Fitting a minibinder to an mRNA interferase

The surface covered by this binder was a patch of strands and neighbouring loops on an mRNA interferase from Eubacteriales. The strands offered leucine, isoleucine and proline side chains to lean against, with threonines and charged residues around them. The binder was a helical miniprotein of 81 residues. All the structures and binding effects described here came from computation, and none was measured.

The target sequence: MKDERAFRRGEIYLADLGTRFGSEQGGIRPVLILQNNLGNIYCPTLIVAPLTTQTGKKPNQPTHYKLAGDGKAIRPSTVLLEQITTIDKRRVAKRLSRLGSSEMDRMKEHILMSLGIHIPEEVEAP

The starting binder: QSFEERLREIRRLLMELLGSDGEEAPAIIRQIERRVDRFSAEELRRVARMIREVVEFGIKFNASELESLANRIEDLADARQ

The two are predicted to dock like this:
């Protein structure tokens, strides 16, 4: 059944990630939607990265992307791009925030690095 | 009903609380308190930790109520130990 909410890439939602296993993020926490918007319309699932406030537990990793927070809905947090995962749309409830396009563009390299993908910088659109 | 199933119900109530406009908060908090009333000290401490992790994100809706709830749950856990 299609979820009537209009999920968009770059939105941050409060989600129930369930029982924590090991070093995986679990419990109630914000997640950032990374899925393309066609998938956001038609899939019963979302591809997301969890946020954490525990930025001092590990040294700065290239797969961690720091968010300054918006002063309203969330405090400064780190997006854990090494923990990209898929969740059912029913796990999310409240939309907390939306990142701007420039911030999503800056995050792109960290996403690709987390996935082991290298795209040469000299490639230019016609 | 396993503890993990009971914990999932607490998470559902917390998600409802965090998604509300605040007017329903007292009723949802009372539901949480009723559900945890029979938990062991260890189970209560796990619920309190879960609530505090949510508070750490600075989500403003009902933040003071959540902190108070976590404190009360920890006090109950201490009394049962």
């Amino acid at each position: 059944m299609k979820d009537e909410r209009a999920f968009r890439r770059g939105e941050i939602y409060l989600a129930d990630l369930g029982t924590r296993f090991g070093s995986e993020q679990g419990g109630i926490r914000p997640v950032l939607i990374l899925q393309n918007n066609l998938g956001n319309i038609y899939c019963p699932t979302l591809i997301v990265a969890p946020l954490t406030t525990q930025t001092g537990k590990k040294p700065n990793q290239p797969t961690h992307y720091k968010l300054a927070g918006d002063g309203k809905a969330i405090r400064p947090s780190t997006v854990l791009l090494e923990q990209i995962t898929t969740i059912d749309k029913r796990r999310v409830a409240k939309r907390l925030s939306r990142l701007g396009s420039s911030e999503m563009d800056r995050m792109k390299e960290h996403i690709l690095m987390s996935l082991g993908i290298h795209i040469p910088e000299e490639v230019e659109a016609p | 009903q396993s503890f993990e199933e009971r914990l999932r119900e607490i998470r559902r109530l917390l998600m409802e609380l965090l998604g509300s406009d605040g007017e329903e908060a007292p009723a949802i908090i009372r539901q949480i308190e009723r559900r945890v009333d029979r938990f062991s000290a260890e189970e209560l401490r796990r619920v309190a930790r879960m609530i505090r992790e949510v508070v750490e994100f600075g989500i403003k809706f009902n933040a003071s109520e959540l902190e108070s709830l976590a404190n009360r749950i920890e006090d109950l856990a201490d009394a049962r130990q």

From the binder's first helix, Arg11, Leu14 and Met15 gathered around target Ile28, joined by Val54 from the third helix. Binder Phe57, at the end of that third helix, lay against target Pro30, Leu51 and their neighbours, and binder Ile59, in the following loop, rested on target Leu96. Each mutant was made from the best design so far, the incumbent, and compared with it.

The first mutant carried L18N, and computed binding went down sharply. Leu18, in the binder's first helix, had rested against Leu14 on a target strand. With asparagine there, the binder could no longer be placed reliably on the target. The two side chains are similar in size, so the likely trouble was a polar amide facing a greasy partner.

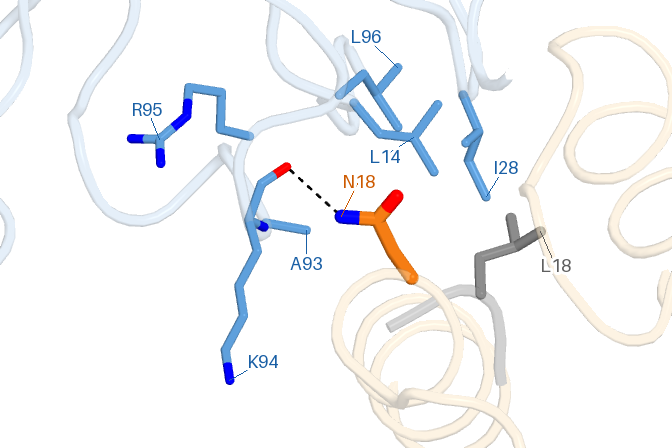
The L18N change near target Leu14, Ile28 and Leu96, with the old side chain in gray, the new one in orange and target residues in blue. Only one of the repeated predictions is pictured each time, with dashes for its possible hydrogen bonds; the text follows the consensus of the predictions, so the two can differ.

R11K, also in the first helix, was predicted to be very harmful. Binder Arg11 had formed a salt bridge with target Asp16 while lying along target Gly18 and Ile28, and the lysine version had no dependable docked position. Since lysine kept the positive charge, the site probably relied on arginine's longer reach or its broad, flat guanidinium group.

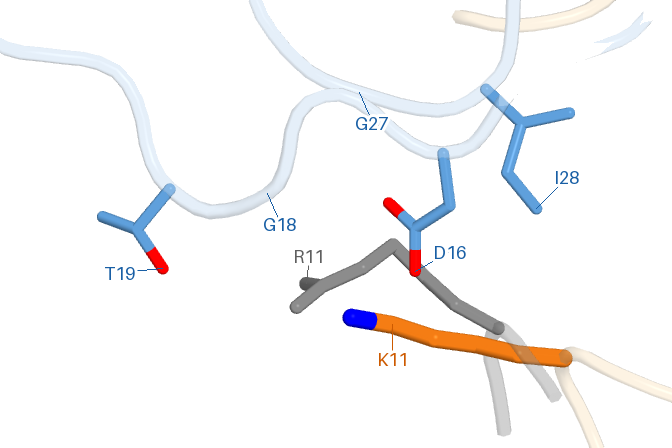
R11K beside target Asp16, Gly18 and Ile28.

Next came F57Y, which was predicted to destabilize the complex severely. Binder Phe57 had nestled among target Arg29, Pro30, Leu51, Thr52 and Thr53, its backbone hydrogen-bonded to that of target Arg75. The mutant gave no trustworthy arrangement to inspect. Tyrosine adds only a hydroxyl, which suggested that the tip of the ring had either no spare room or no partner for a polar group.

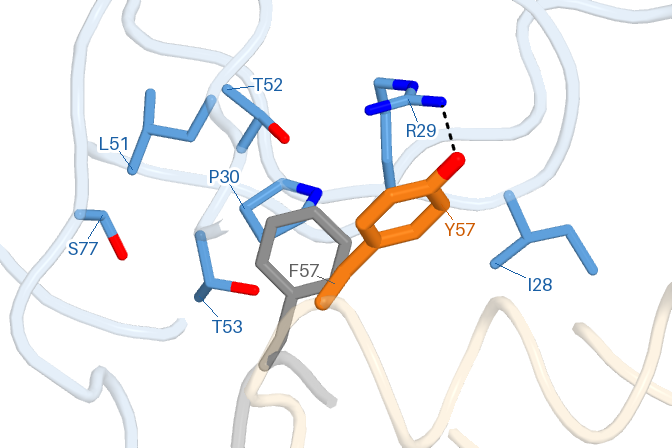
F57Y among target Arg29, Pro30, Leu51, Thr52 and Thr53.

With L14I, computed binding went up. This residue in the binder's first helix touched target Ile28 both before and after, so the contacts alone did not explain the gain. Isoleucine branches closer to the backbone and may have fitted that hydrophobic neighbour more snugly. This mutant became the incumbent, and Ile14 was carried forward.

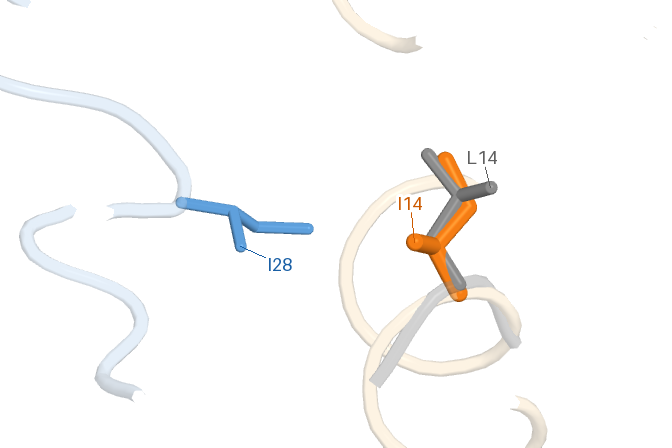
L14I next to target Ile28.

The following mutant combined R11H, E53S and G58R, and its computed binding fell a long way. In the incumbent, Arg11 held its salt bridge to target Asp16, Glu53 now only grazed target Arg20, and Gly58 brushed the target loop from Lys72 to Arg75. No convincing complex emerged after the changes. A short, mostly neutral histidine would be a poor partner for aspartate, and a new arginine might be repelled by that basic loop, but the blame could not be apportioned.

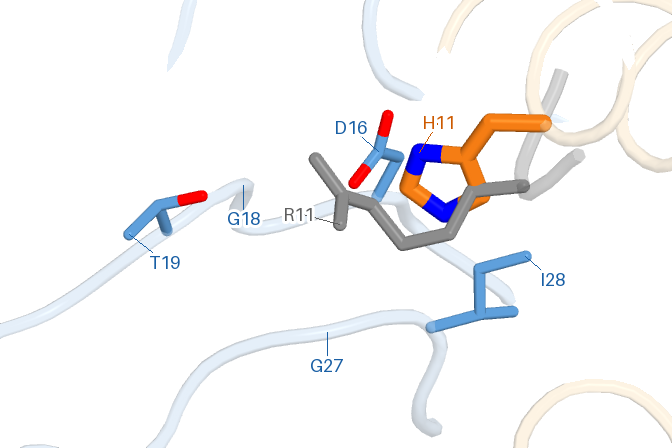
R11H with target Asp16, Gly18 and Ile28.

E56P, F57W and G58I, made together where the third helix ran into the loop, were predicted to be strongly destabilizing. Binder Glu56 had hydrogen-bonded to target Thr53, just beside the seat of binder Phe57, and the mutant's placement was uncertain. Each change was a plausible culprit, since proline strains helices, tryptophan needs more space than phenylalanine, and isoleucine cannot adopt many of glycine's backbone shapes.

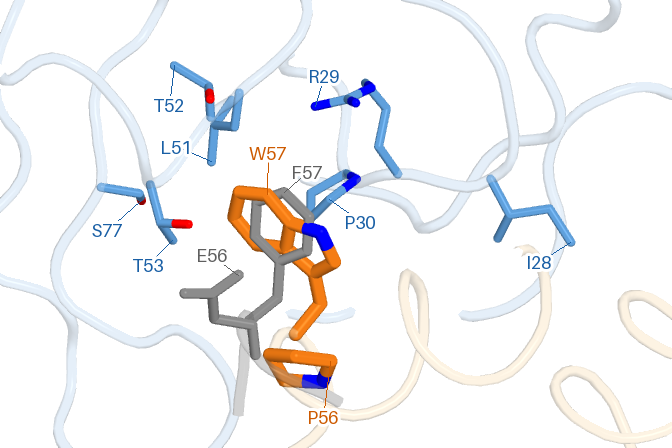
F57W and E56P near target Pro30, Leu51 and Thr53.

On its own, the charge reversal E53K in the third helix was predicted to be harmful. Binder Glu53 had been in light contact with target Arg20, whereas lysine found no lasting partner. A new contact between binder Ile59 and target Leu14 did not make up the difference. An acid near that arginine presumably offered some attraction even without a close pairing.

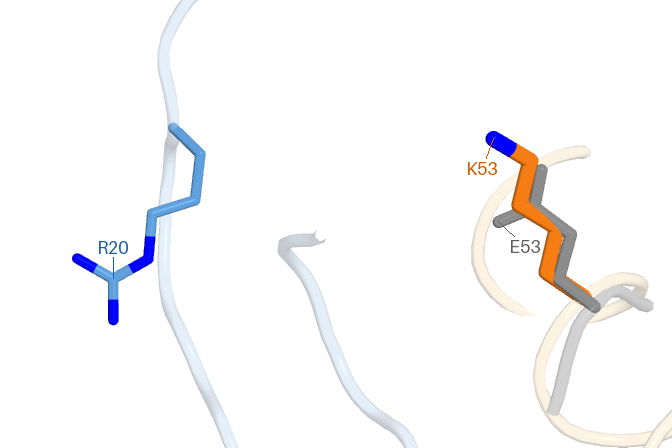
E53K and target Arg20.

Computed binding dropped steeply for the combination of R11F, L18N and V54I. It removed the binder's charged partner for target Asp16, put an amide where leucine had met target Leu14, and enlarged the valine that had touched target Ile28. The new contacts could not be read with any assurance. L18N had already been very costly alone, so this said little about the other two changes.

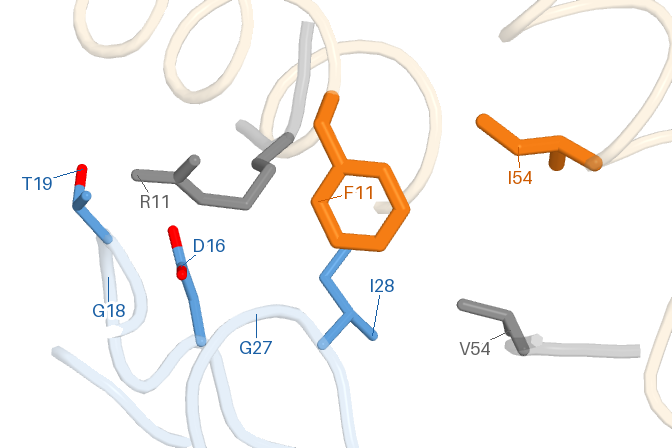
R11F and V54I, laid onto the earlier design's pose, near target Asp16, Gly27 and Ile28.

K60Q, in the binder loop after the third helix, was predicted to do a great deal of harm. Binder Lys60 had leaned on target Lys72. Glutamine kept that contact, reached target Ala73 and Arg75, and made a backbone-to-backbone hydrogen bond with that alanine, while binder Glu56 and Gly58 gained backbone bonds to target Thr53 and Arg75, respectively. Elsewhere, however, binder Glu4 lost its hydrogen bond to target Thr19, binder Arg11 stopped packing against target Asp16, and binder Phe57 came away from target Pro30. One reading was that the loop settled closer at the expense of more valuable contacts.

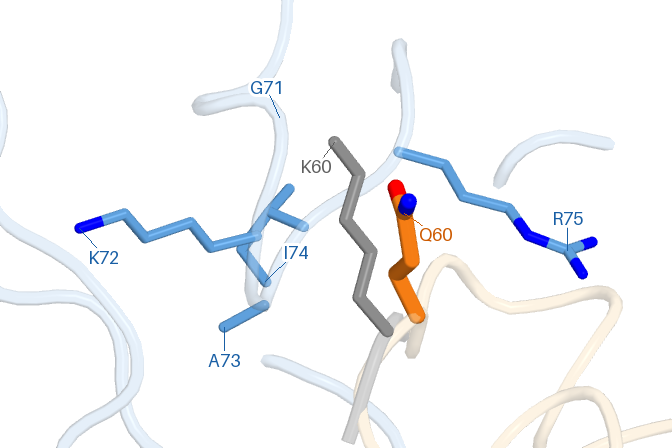
K60Q, with the old binder laid onto the new pose, beside target Lys72, Ala73 and Arg75.

A mutant bearing E4V, L18Y and F61Y sent computed binding far down. Binder Glu4 had hydrogen-bonded to target Thr19, binder Leu18 had sat on target Leu14, and binder Phe61 had skimmed target Lys94. No clear binding mode remained. Valine's side chain cannot hydrogen-bond, and tyrosine may have been too bulky at position 18, although neither effect was isolated here.

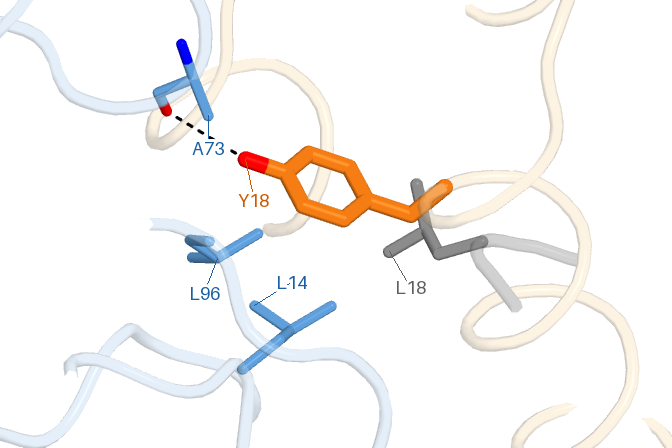
L18Y with target Leu14, Ala73 and Leu96.

The set R11I, M15W and G58Q was predicted to destabilize the complex greatly. Met15, in the binder's first helix, had stretched across target Leu14, Ala15, Asp16 and Ile28, where a rigid tryptophan might not fit. The mutant also gave up the salt bridge to target Asp16 and the binder's loop glycine. Without a credible model of the complex, these explanations could not be separated.

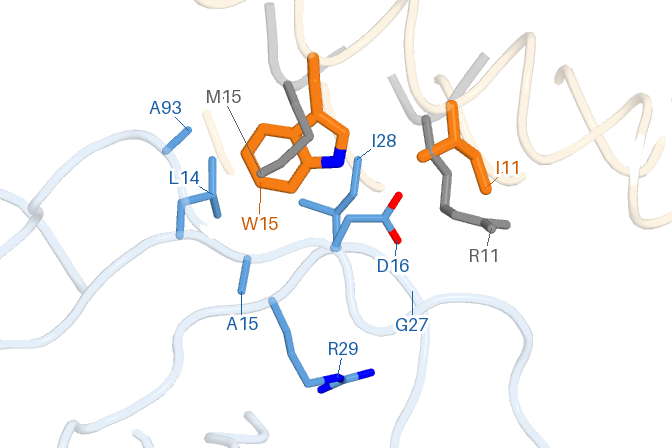
M15W and R11I, laid onto the earlier design's pose, near target Leu14, Asp16 and Ile28.

When M15N, K60R and F61Y were introduced together, computed binding went down by a wide margin. The old residues had touched the target strands around Ile28, target Lys72 and, faintly, target Lys94, respectively, and where the new ones sat was unclear. The two loop changes were chemically mild, so suspicion fell on a short polar residue replacing methionine over hydrophobic ground. Still, K60Q had shown that the loop could be sensitive too.

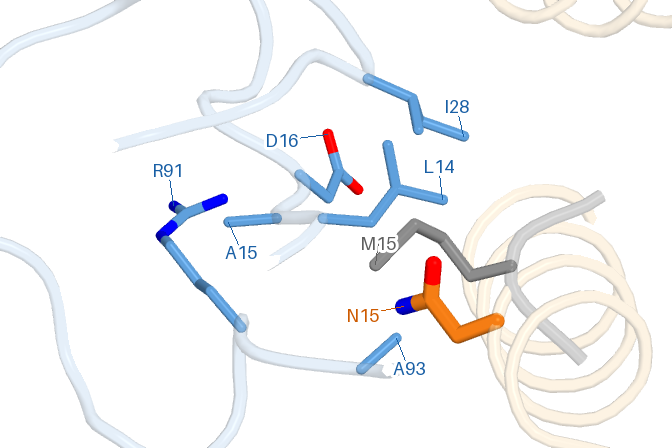
M15N facing target Leu14, Asp16, Ile28 and Ala93.

E4A, near the start of the first helix, lowered computed binding. Binder Glu4 had made a hydrogen bond with Thr19 in a target loop, and alanine made no persistent contact at all. The simplest inference was that a polar link to this threonine was worth having.

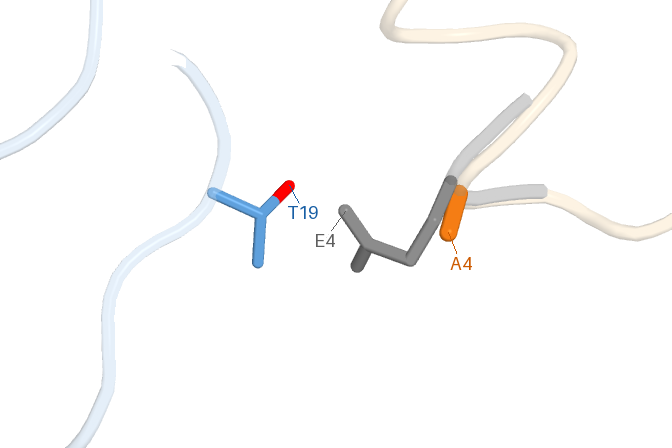
E4A beside target Thr19.

L18N was then tried on the incumbent carrying Ile14, and it was predicted to be highly harmful. As before, a binder whose Leu18 had pressed on target Leu14 gave way to one with no well-defined position. The isoleucine a helical turn away evidently did not make the amide any more welcome.

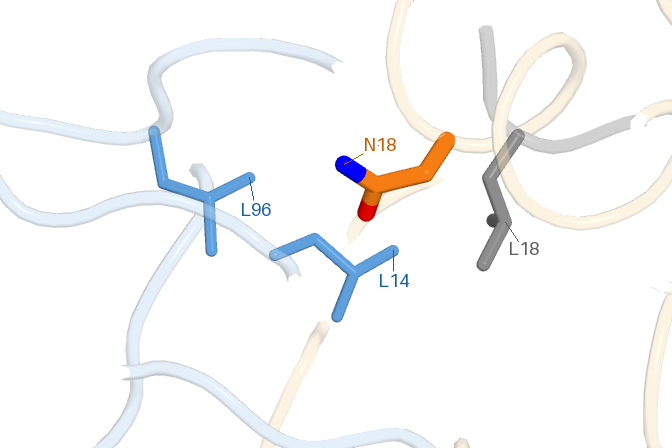
L18N near target Leu14 and Leu96.

For F57I, the prediction was a large destabilization. Binder Ile57 touched target Ile28, Arg29 and Pro30, but lacked the ring's contacts with target Leu51, Thr52 and Thr53, as well as the backbone bond to target Arg75. Binder Val55 and Gly58 picked up backbone hydrogen bonds to that arginine, and binder Glu56 one to target Thr53. Meanwhile, binder Glu4 let go of target Thr19, and binder Arg11 of target Gly18. Hydrophobicity alone seemed insufficient, and together with F57Y this pointed to a site closely matched to phenylalanine.

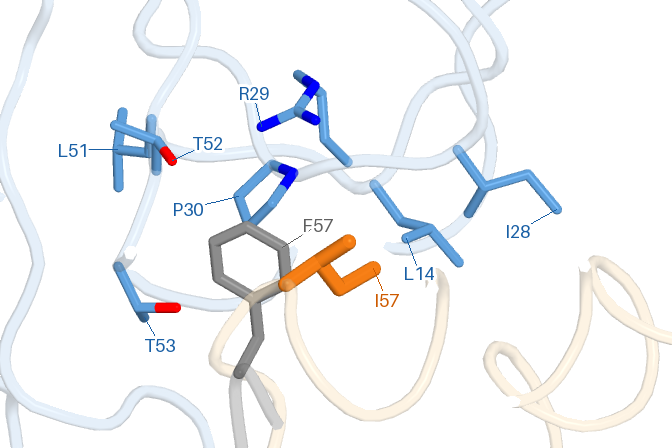
F57I among target Ile28, Arg29, Pro30 and Leu51.

The loop change F61D was predicted to stabilize the complex. Binder Phe61 had made only glancing contact with target Lys94, whereas aspartate formed a salt bridge with it. A ring that apparently did little had been traded for a complementary charge. This mutant took over as the incumbent, carrying both Ile14 and Asp61.

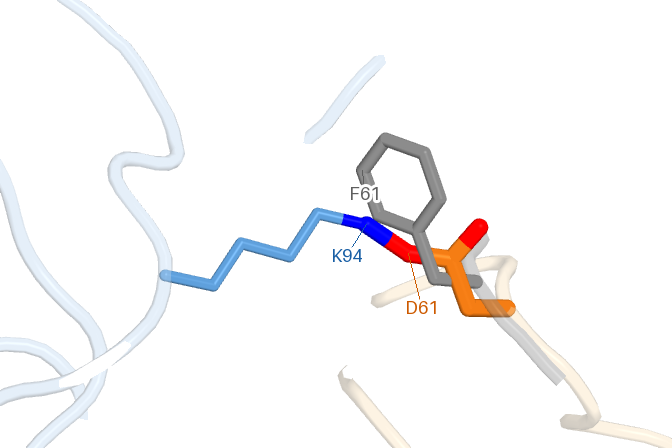
F61D next to target Lys94.

F3Y, L7S and M15I arrived together in the first helix, and computed binding rose. Neither Phe3 nor Leu7 of the binder had held a consistent contact, but Tyr3 now lay against target Thr19 and Ser7 hydrogen-bonded to it. Binder Met15 had been touching target Leu14, Ala15 and Ile28; isoleucine kept only the last of these and added target Ala93. Binder Leu18 also gained a backbone hydrogen bond with target Lys94, and binder Met50 came to rest on target Gly27. A fuller grip on the threonine's loop may have helped, though no single change could claim the credit. All three passed into the new incumbent.

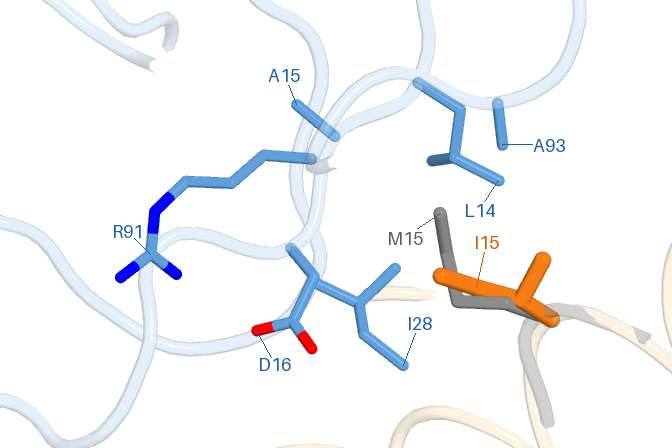
M15I with target Leu14, Ala15, Ile28 and Ala93.

E65A, in the fourth helix, was predicted to be harmless, leaving computed binding about where it was. Neither glutamate nor alanine engaged the target in any sustained way, which probably explained the indifference. The incumbent stayed, with its Glu65.

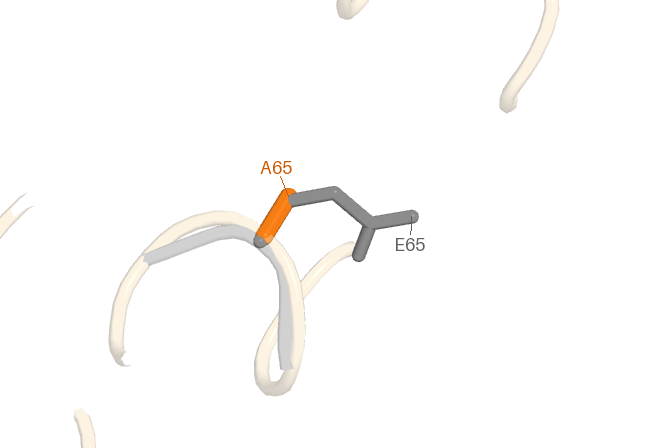
E65A, with no target residue close enough to be drawn.

The best design overall therefore carried F3Y, L7S, L14I, M15I and F61D. Its computed binding stood far above that of the starting binder, and its interface was predicted with confidence.

The final binder: QSYEERSREIRRLIIELLGSDGEEAPAIIRQIERRVDRFSAEELRRVARMIREVVEFGIKDNASELESLANRIEDLADARQ

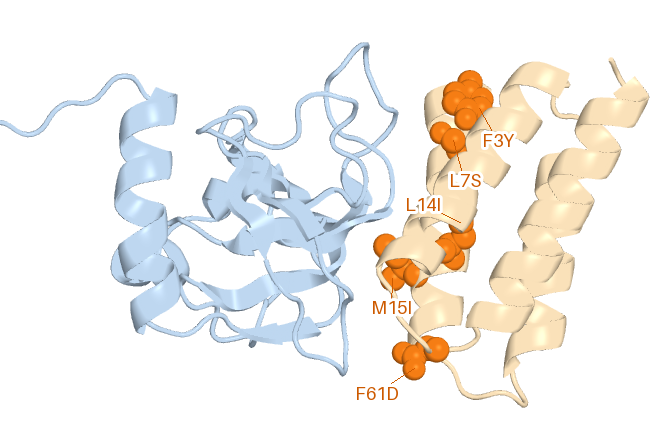
The whole final complex, with the target in pale blue, the binder in pale orange and the side chains that differ from the start as orange spheres.

So what did this target want? At the centre, the predictions favored aliphatic side chains around target Ile28, supplied by binder Ile14, Ile15 and Val54, with binder Ile59 on target Leu96. They favored arginine at binder position 11, paired with target Asp16, phenylalanine at binder position 57, reaching from target Pro30 to Leu51 and Thr53, and leucine at binder position 18.

Around that centre, they favored acids opposite the target's basic residues: binder Glu53 finished in salt bridges with target Arg20 and Arg29, and binder Asp61 with target Lys94. They also favored a hydrogen-bonding partner for target Thr19, a role played first by binder Glu4 and in the end by Ser7, with Tyr3 alongside.

The predictions argued against lysine at binder positions 11 and 53, asparagine at 18, tyrosine or isoleucine at 57, and glutamine in place of Lys60. At binder Arg11 and Phe57 above all, even a close chemical relative carried a large cost in computed binding.